A nanobody against a SnoaL-like protein from Acidobacteriaceae

The starting design was a 117-residue nanobody that lay across a helix and a strand of its target, a SnoaL-like domain-containing protein from Acidobacteriaceae. All structures and binding effects described here were computed, and none was measured. Residues are numbered sequentially along each chain, without an antibody numbering scheme.

Target sequence: MTDEEKMELAMSFAVAVKTQNRKLLQSLLTDDVVWNLPGTSLMSGQARGVDGIFKRAEILNSYGVTVKVEHIIIGYKDVGLLLHNTGNHGGKILDEHLTTIFILRENKIERLESLISDVPMLNAYFA

Starting nanobody: QVQLQESGGGLVQAGGSLRLSCKASGITVSDYLMTWYRQAPGKERELVALINQLGDTYTVDSVKGRFTISRDNVQNTVYLEMNNLKPEDTAVYYCNAKLPPGAEEYWGQGTQVTVSS

CDR2 covered the middle of the site, with L50 against the target's M11, and N52, Q53 and L54 gathered around its V15. At the strand, the binder's Y58 and K64 hydrogen-bonded to the backbone of I72 and E70, respectively. The target's E8 was surrounded by the binder's L33, Y37 and K98, the last forming a salt bridge. In CDR3, P100 and P101 reached the target's S12 and L28.

On the matter of D56->G, in CDR2, predicted binding suffered. Both aspartate and glycine only grazed the target's M11, so the contacts did not explain the loss. The starting sequence remained the working design.

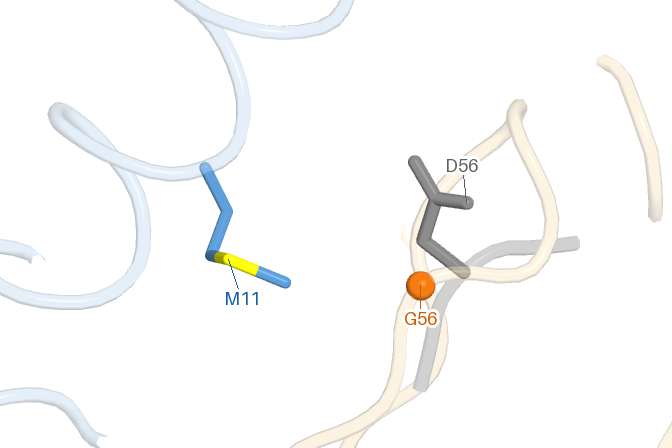
D56->G beside the target's M11, with the old side chain in gray, the new one in orange and target residues in blue. The close-ups each come from a single predicted structure, whose polar contacts are dashed; the text counts only contacts that most of the models share.

Introducing L33->H/Y58->A/P100->N was predicted to leave binding about the same. In CDR1, H33 only brushed the target's E8, where leucine had rested against it. A58 still met I72 but gave up H71 and the backbone hydrogen bond, and N100 touched L24 instead of S12. The binder's D56 settled against M11 and V69, so gains may have offset losses. These mutations were not kept.

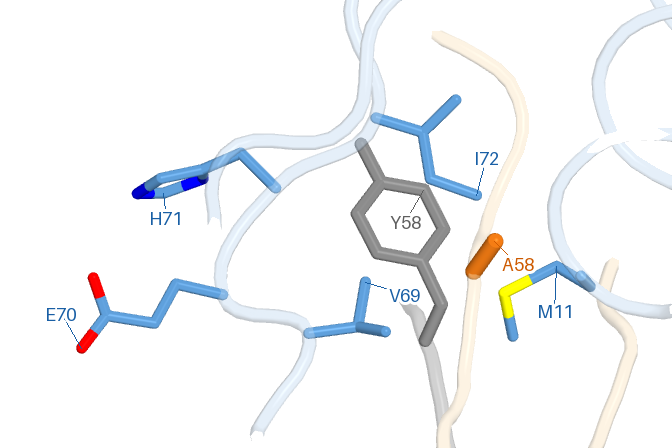
Y58->A with the target's M11 and strand residues V69 to I72.

For G102->F, the binding outlook was positive. Glycine had made no lasting contact, whereas the phenyl ring lay against the target's S27, probably helping by giving CDR3 more surface to bury. This variant became the working design.

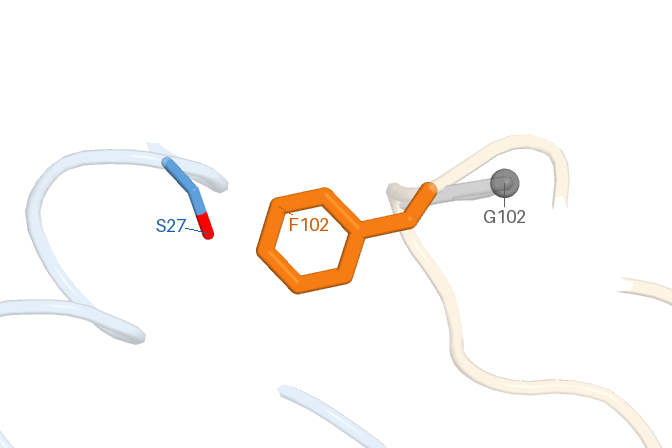
G102->F near the target's S27.

With Q53->F, predicted binding suffered badly. Glutamine had leaned on the target's V15, but the variant could not be placed on the target with confidence. A rigid ring may have been too bulky here, though there were no reliable contacts to confirm that. Q53 stayed.

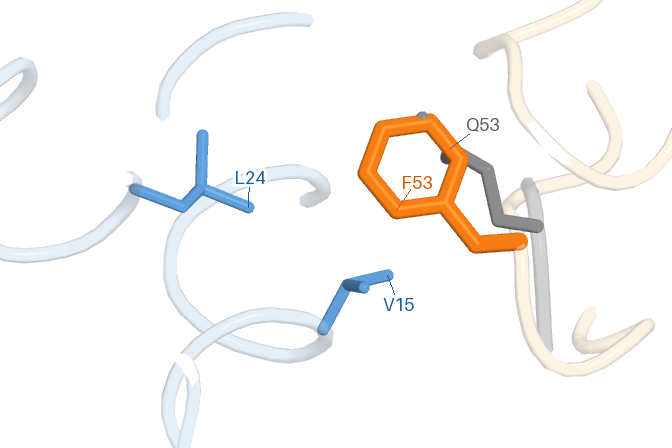
Q53->F with the target's V15 and L24.

Introducing L33->I was predicted to lower binding sharply. Isoleucine met the target's E8 just as leucine had, so the contacts offered no explanation, and the working design kept its leucine.

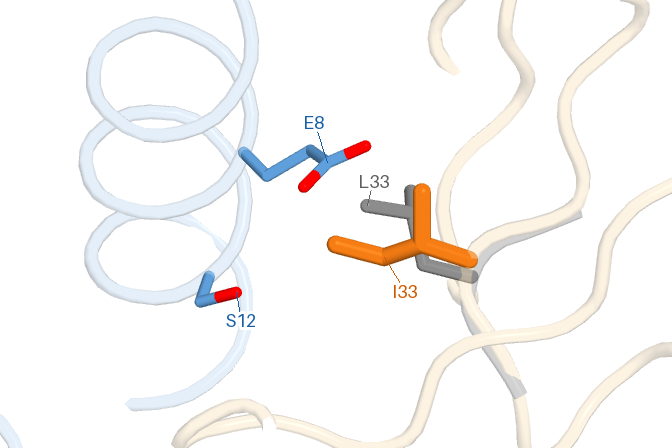
L33->I beside the target's E8 and S12.

The binding outlook for L54->V/P100->G/E104->P was favorable. V54 kept leucine's contacts with the target's V15 and K18. P100 had by now been resting on E8, whereas G100 only skimmed S12, and position 104 stayed clear of the target before and after. The larger changes lay nearby: the binder's N52 gained a hydrogen bond to the backbone of M11, P101 moved onto E8 and L9, and F102 left S27 to lie against M1, E5 and N107. Exchanging a proline for a flexible glycine and adding a proline further along plausibly let CDR3 reseat, but no single mutation could be credited. All three entered the working design.

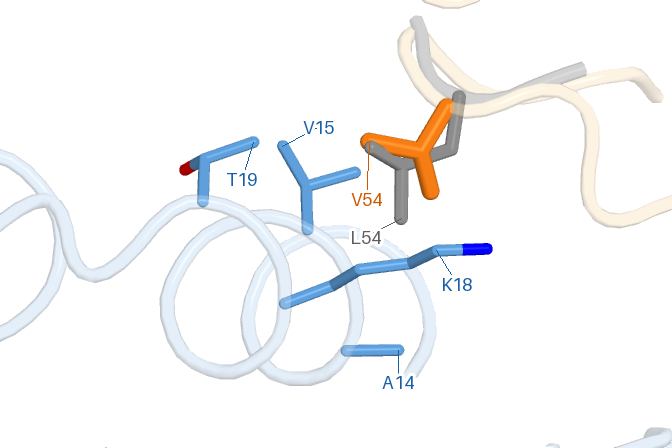
L54->V with the target's A14, V15, K18 and T19.

As for P101->L, predicted binding fell steeply. Proline had nestled against the target's E8, L9 and L28. Leucine kept L9 but otherwise turned toward M1 and E5, and the binder's F102 lost M1. The compact ring probably both fitted the helix surface and held the loop in shape, so it was retained.

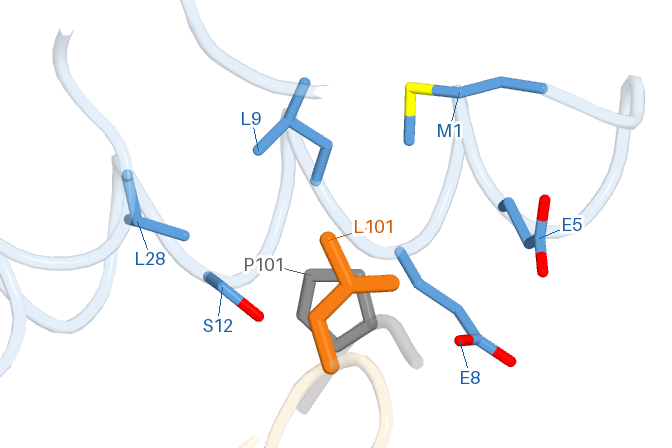
P101->L among the target's M1, E5, E8, L9 and L28.

Introducing F102->Y was expected to lower binding. Tyrosine kept the target's M1 and N107 and added a hydrogen bond to the N107 backbone, but lost E5. A hydroxyl must shed water to make such a bond, and the gain may not have covered that cost and the lost packing. F102 stayed.

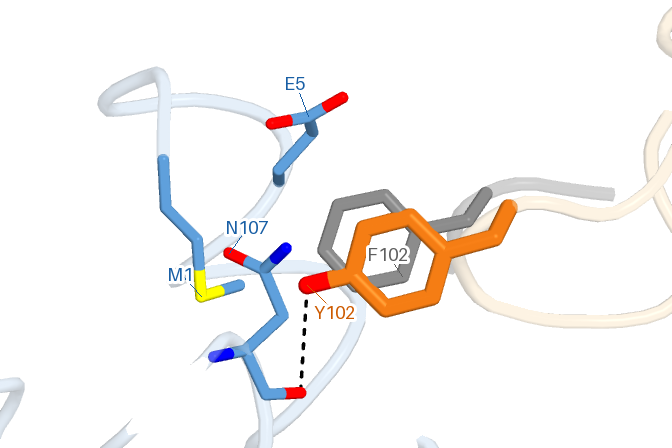
F102->Y with the target's M1, E5 and N107.

For N52->W/V54->Q/P101->L, the binding outlook was strongly negative. W52 covered the target's M11 and V15 and hydrogen-bonded to S12, but lacked asparagine's bond to the M11 backbone. Q54 left V15 and K18 for T19, and L101 exchanged L28 for E5. Although the binder's D56 gained a salt bridge to K18, its L47, L50 and Q53 came away from M7, M11 and V15. The leucine had already fared badly alone, so the share of the other mutations was unclear. None was kept.

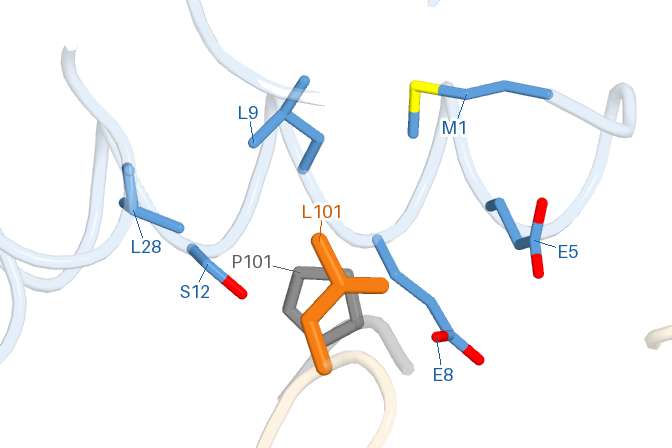
P101->L, one of this variant's three mutations, with the target's M1, E5, E8, L9 and L28.

In the case of L33->Q, predicted binding suffered heavily. Glutamine still reached the target's E8, but the binder's P101 lost its hold on that residue. A flexible polar side chain may have supported the neighboring CDR3 less well than leucine, and the mutation was dropped.

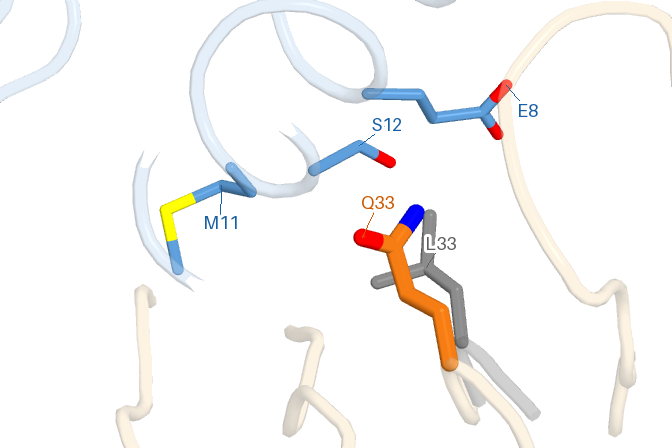
L33->Q with the target's E8, M11 and S12.

Introducing L33->I into the current working design was predicted to raise binding. Position 33 again touched E8 with either side chain, and the differences lay elsewhere. The binder's Y37 gained contact with E4, N52 closed against M11 and D56 formed a salt bridge with K18, while P101 let go of L28. The same mutation had done badly before L54->V/P100->G/E104->P, which suggests that the branched side chain suited only the rearranged interface. I33 was carried forward.

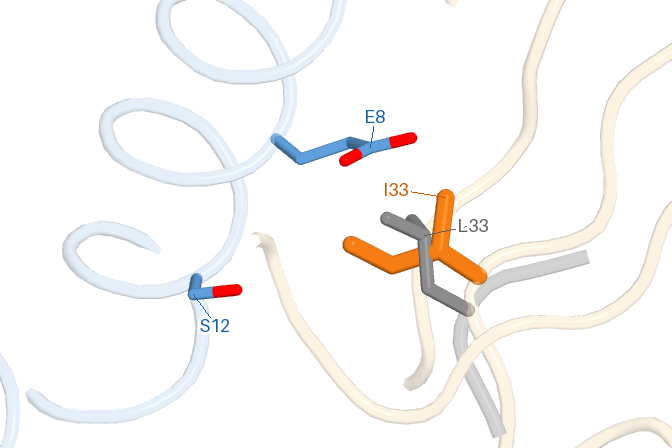
L33->I in the later background, beside the target's E8 and S12.

The binding outlook for N52->D was very poor. Aspartate formed a salt bridge with the target's K18 but lost both the packing against M11 and the hydrogen bond to its backbone. The pose shifted, separating the binder's I33, Y37 and Q53 from E8, E4 and V15. Asparagine's amide can donate a hydrogen bond to a backbone carbonyl and a carboxylate cannot, which may have been the crucial difference. N52 stayed.

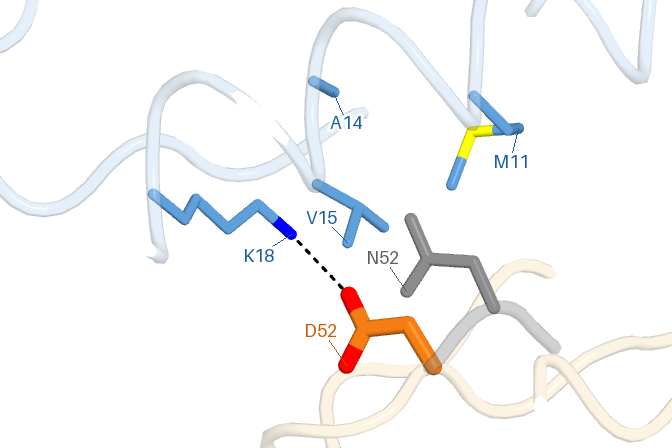
N52->D with the target's M11, A14, V15 and K18.

With N52->L, predicted binding also dropped sharply. Leucine preserved the contacts with the target's M11 and V15 but could not make the hydrogen bond. The binder's I33, Q53 and D56 lost E8, V15 and V69, although Y58 regained its bond to the I72 backbone. Similar size evidently did not make up for the missing amide, and the working design was unchanged.

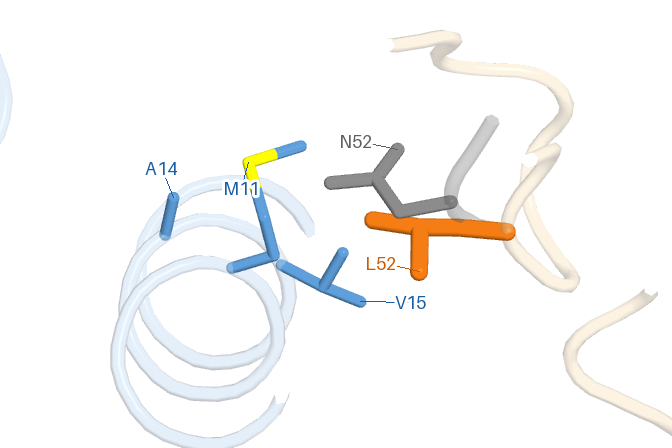
N52->L with the target's M11, A14 and V15.

Introducing Y58->K was predicted to weaken binding greatly. Tyrosine had spanned helix and strand, touching the target's M7, H71 and I72, and the lysine variant had no trustworthy placement. Since alanine had been tolerated in an earlier combination, the trouble may have been a charge on this largely nonpolar patch more than the loss of the ring. Y58 was retained.

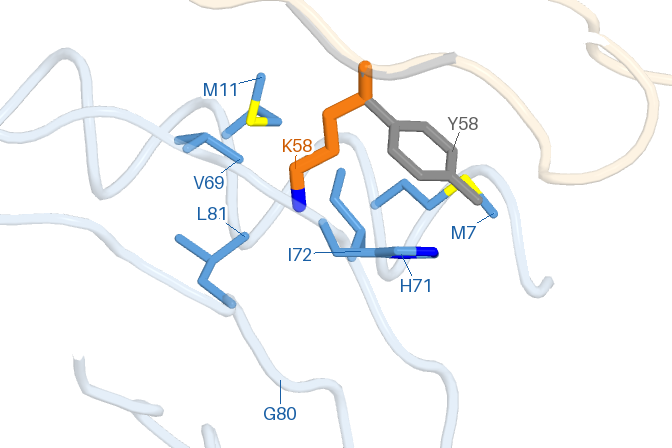
Y58->K, with the variant laid onto the earlier design's pose, near the target's M7, M11, V69, H71 and I72.

For P101->V, the binding outlook was decidedly unfavorable. Valine touched the target's E5, E8 and L9, just as proline had, yet the binder's D56 lost K18 and V69, and Y58 lost M7. As with leucine, this pointed to a role for proline's backbone constraint, here perhaps in seating the whole nanobody. The mutation was not kept.

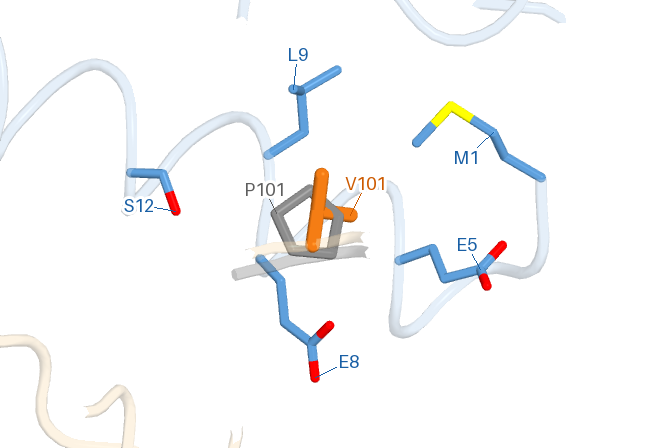
P101->V among the target's M1, E5, E8, L9 and S12.

On the matter of I33->L/G100->P/F102->G, which restored three starting residues, predicted binding suffered severely. L33 still met the target's E8, but P100 reached to L24, where glycine had skimmed E8 and S12. G102 gave up M1, E5 and N107, and P101 came away from E5, E8 and L9. The loss of CDR3's grip was the likely cause, though it could not be assigned to one mutation. The working design stood.

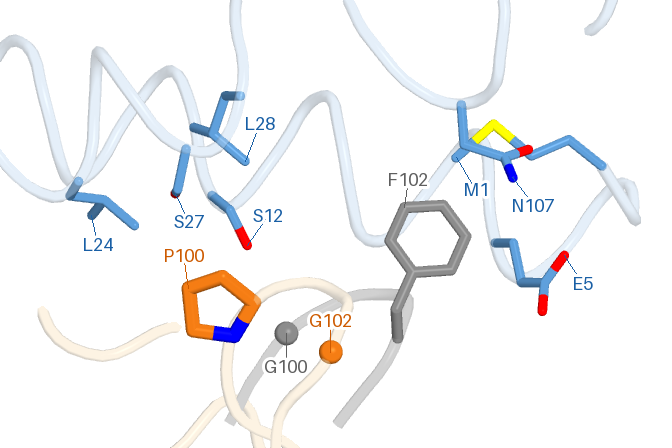
G100->P and F102->G with the target's M1, E5, S12, L24 and N107.

The best design overall carried L33->I/L54->V/P100->G/G102->F/E104->P. It was predicted to bind far better than the start, and its interface was modelled with confidence.

Final nanobody: QVQLQESGGGLVQAGGSLRLSCKASGITVSDYIMTWYRQAPGKERELVALINQVGDTYTVDSVKGRFTISRDNVQNTVYLEMNNLKPEDTAVYYCNAKLGPFAPEYWGQGTQVTVSS

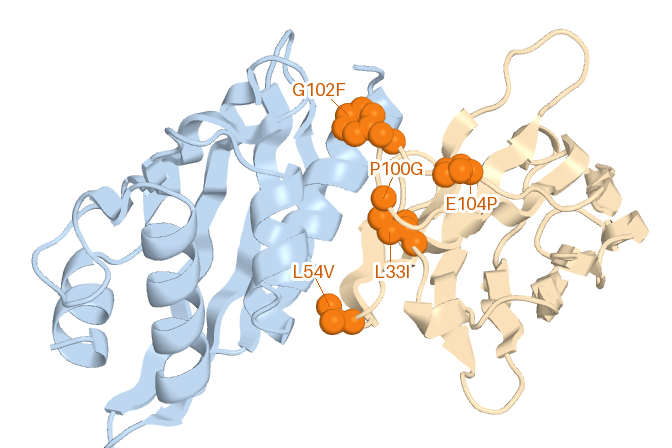
The whole final complex, with the target in pale blue, the binder in pale orange and the side chains that differ from the start as orange spheres.

For this target, the predictions favored a binder that covered the helix from E4 to K18 and reached the strand at V69 to I72. Around the target's E8, they favored nonpolar support at binder position 33, beside the K98 salt bridge, with isoleucine preferred only once G100, P104 and V54 were in place. In CDR3, they favored proline at 101 against E5, E8 and L9, and phenylalanine at 102 against M1, E5 and N107. In CDR2, they favored asparagine at 52 for the M11 backbone, glutamine at 53 and a small aliphatic residue at 54 over V15, aspartate at 56 near K18, and tyrosine at 58 between helix and strand. The framework's Y37, L47, D61 and K64 also made contacts but were never varied.

The predictions argued against replacing N52 or P101, and against glutamine at 33, a bulky ring at 53, glycine at 56, lysine at 58 or an added hydroxyl at 102. They also gave little reason to chase a new hydrogen bond or salt bridge when it cost existing packing.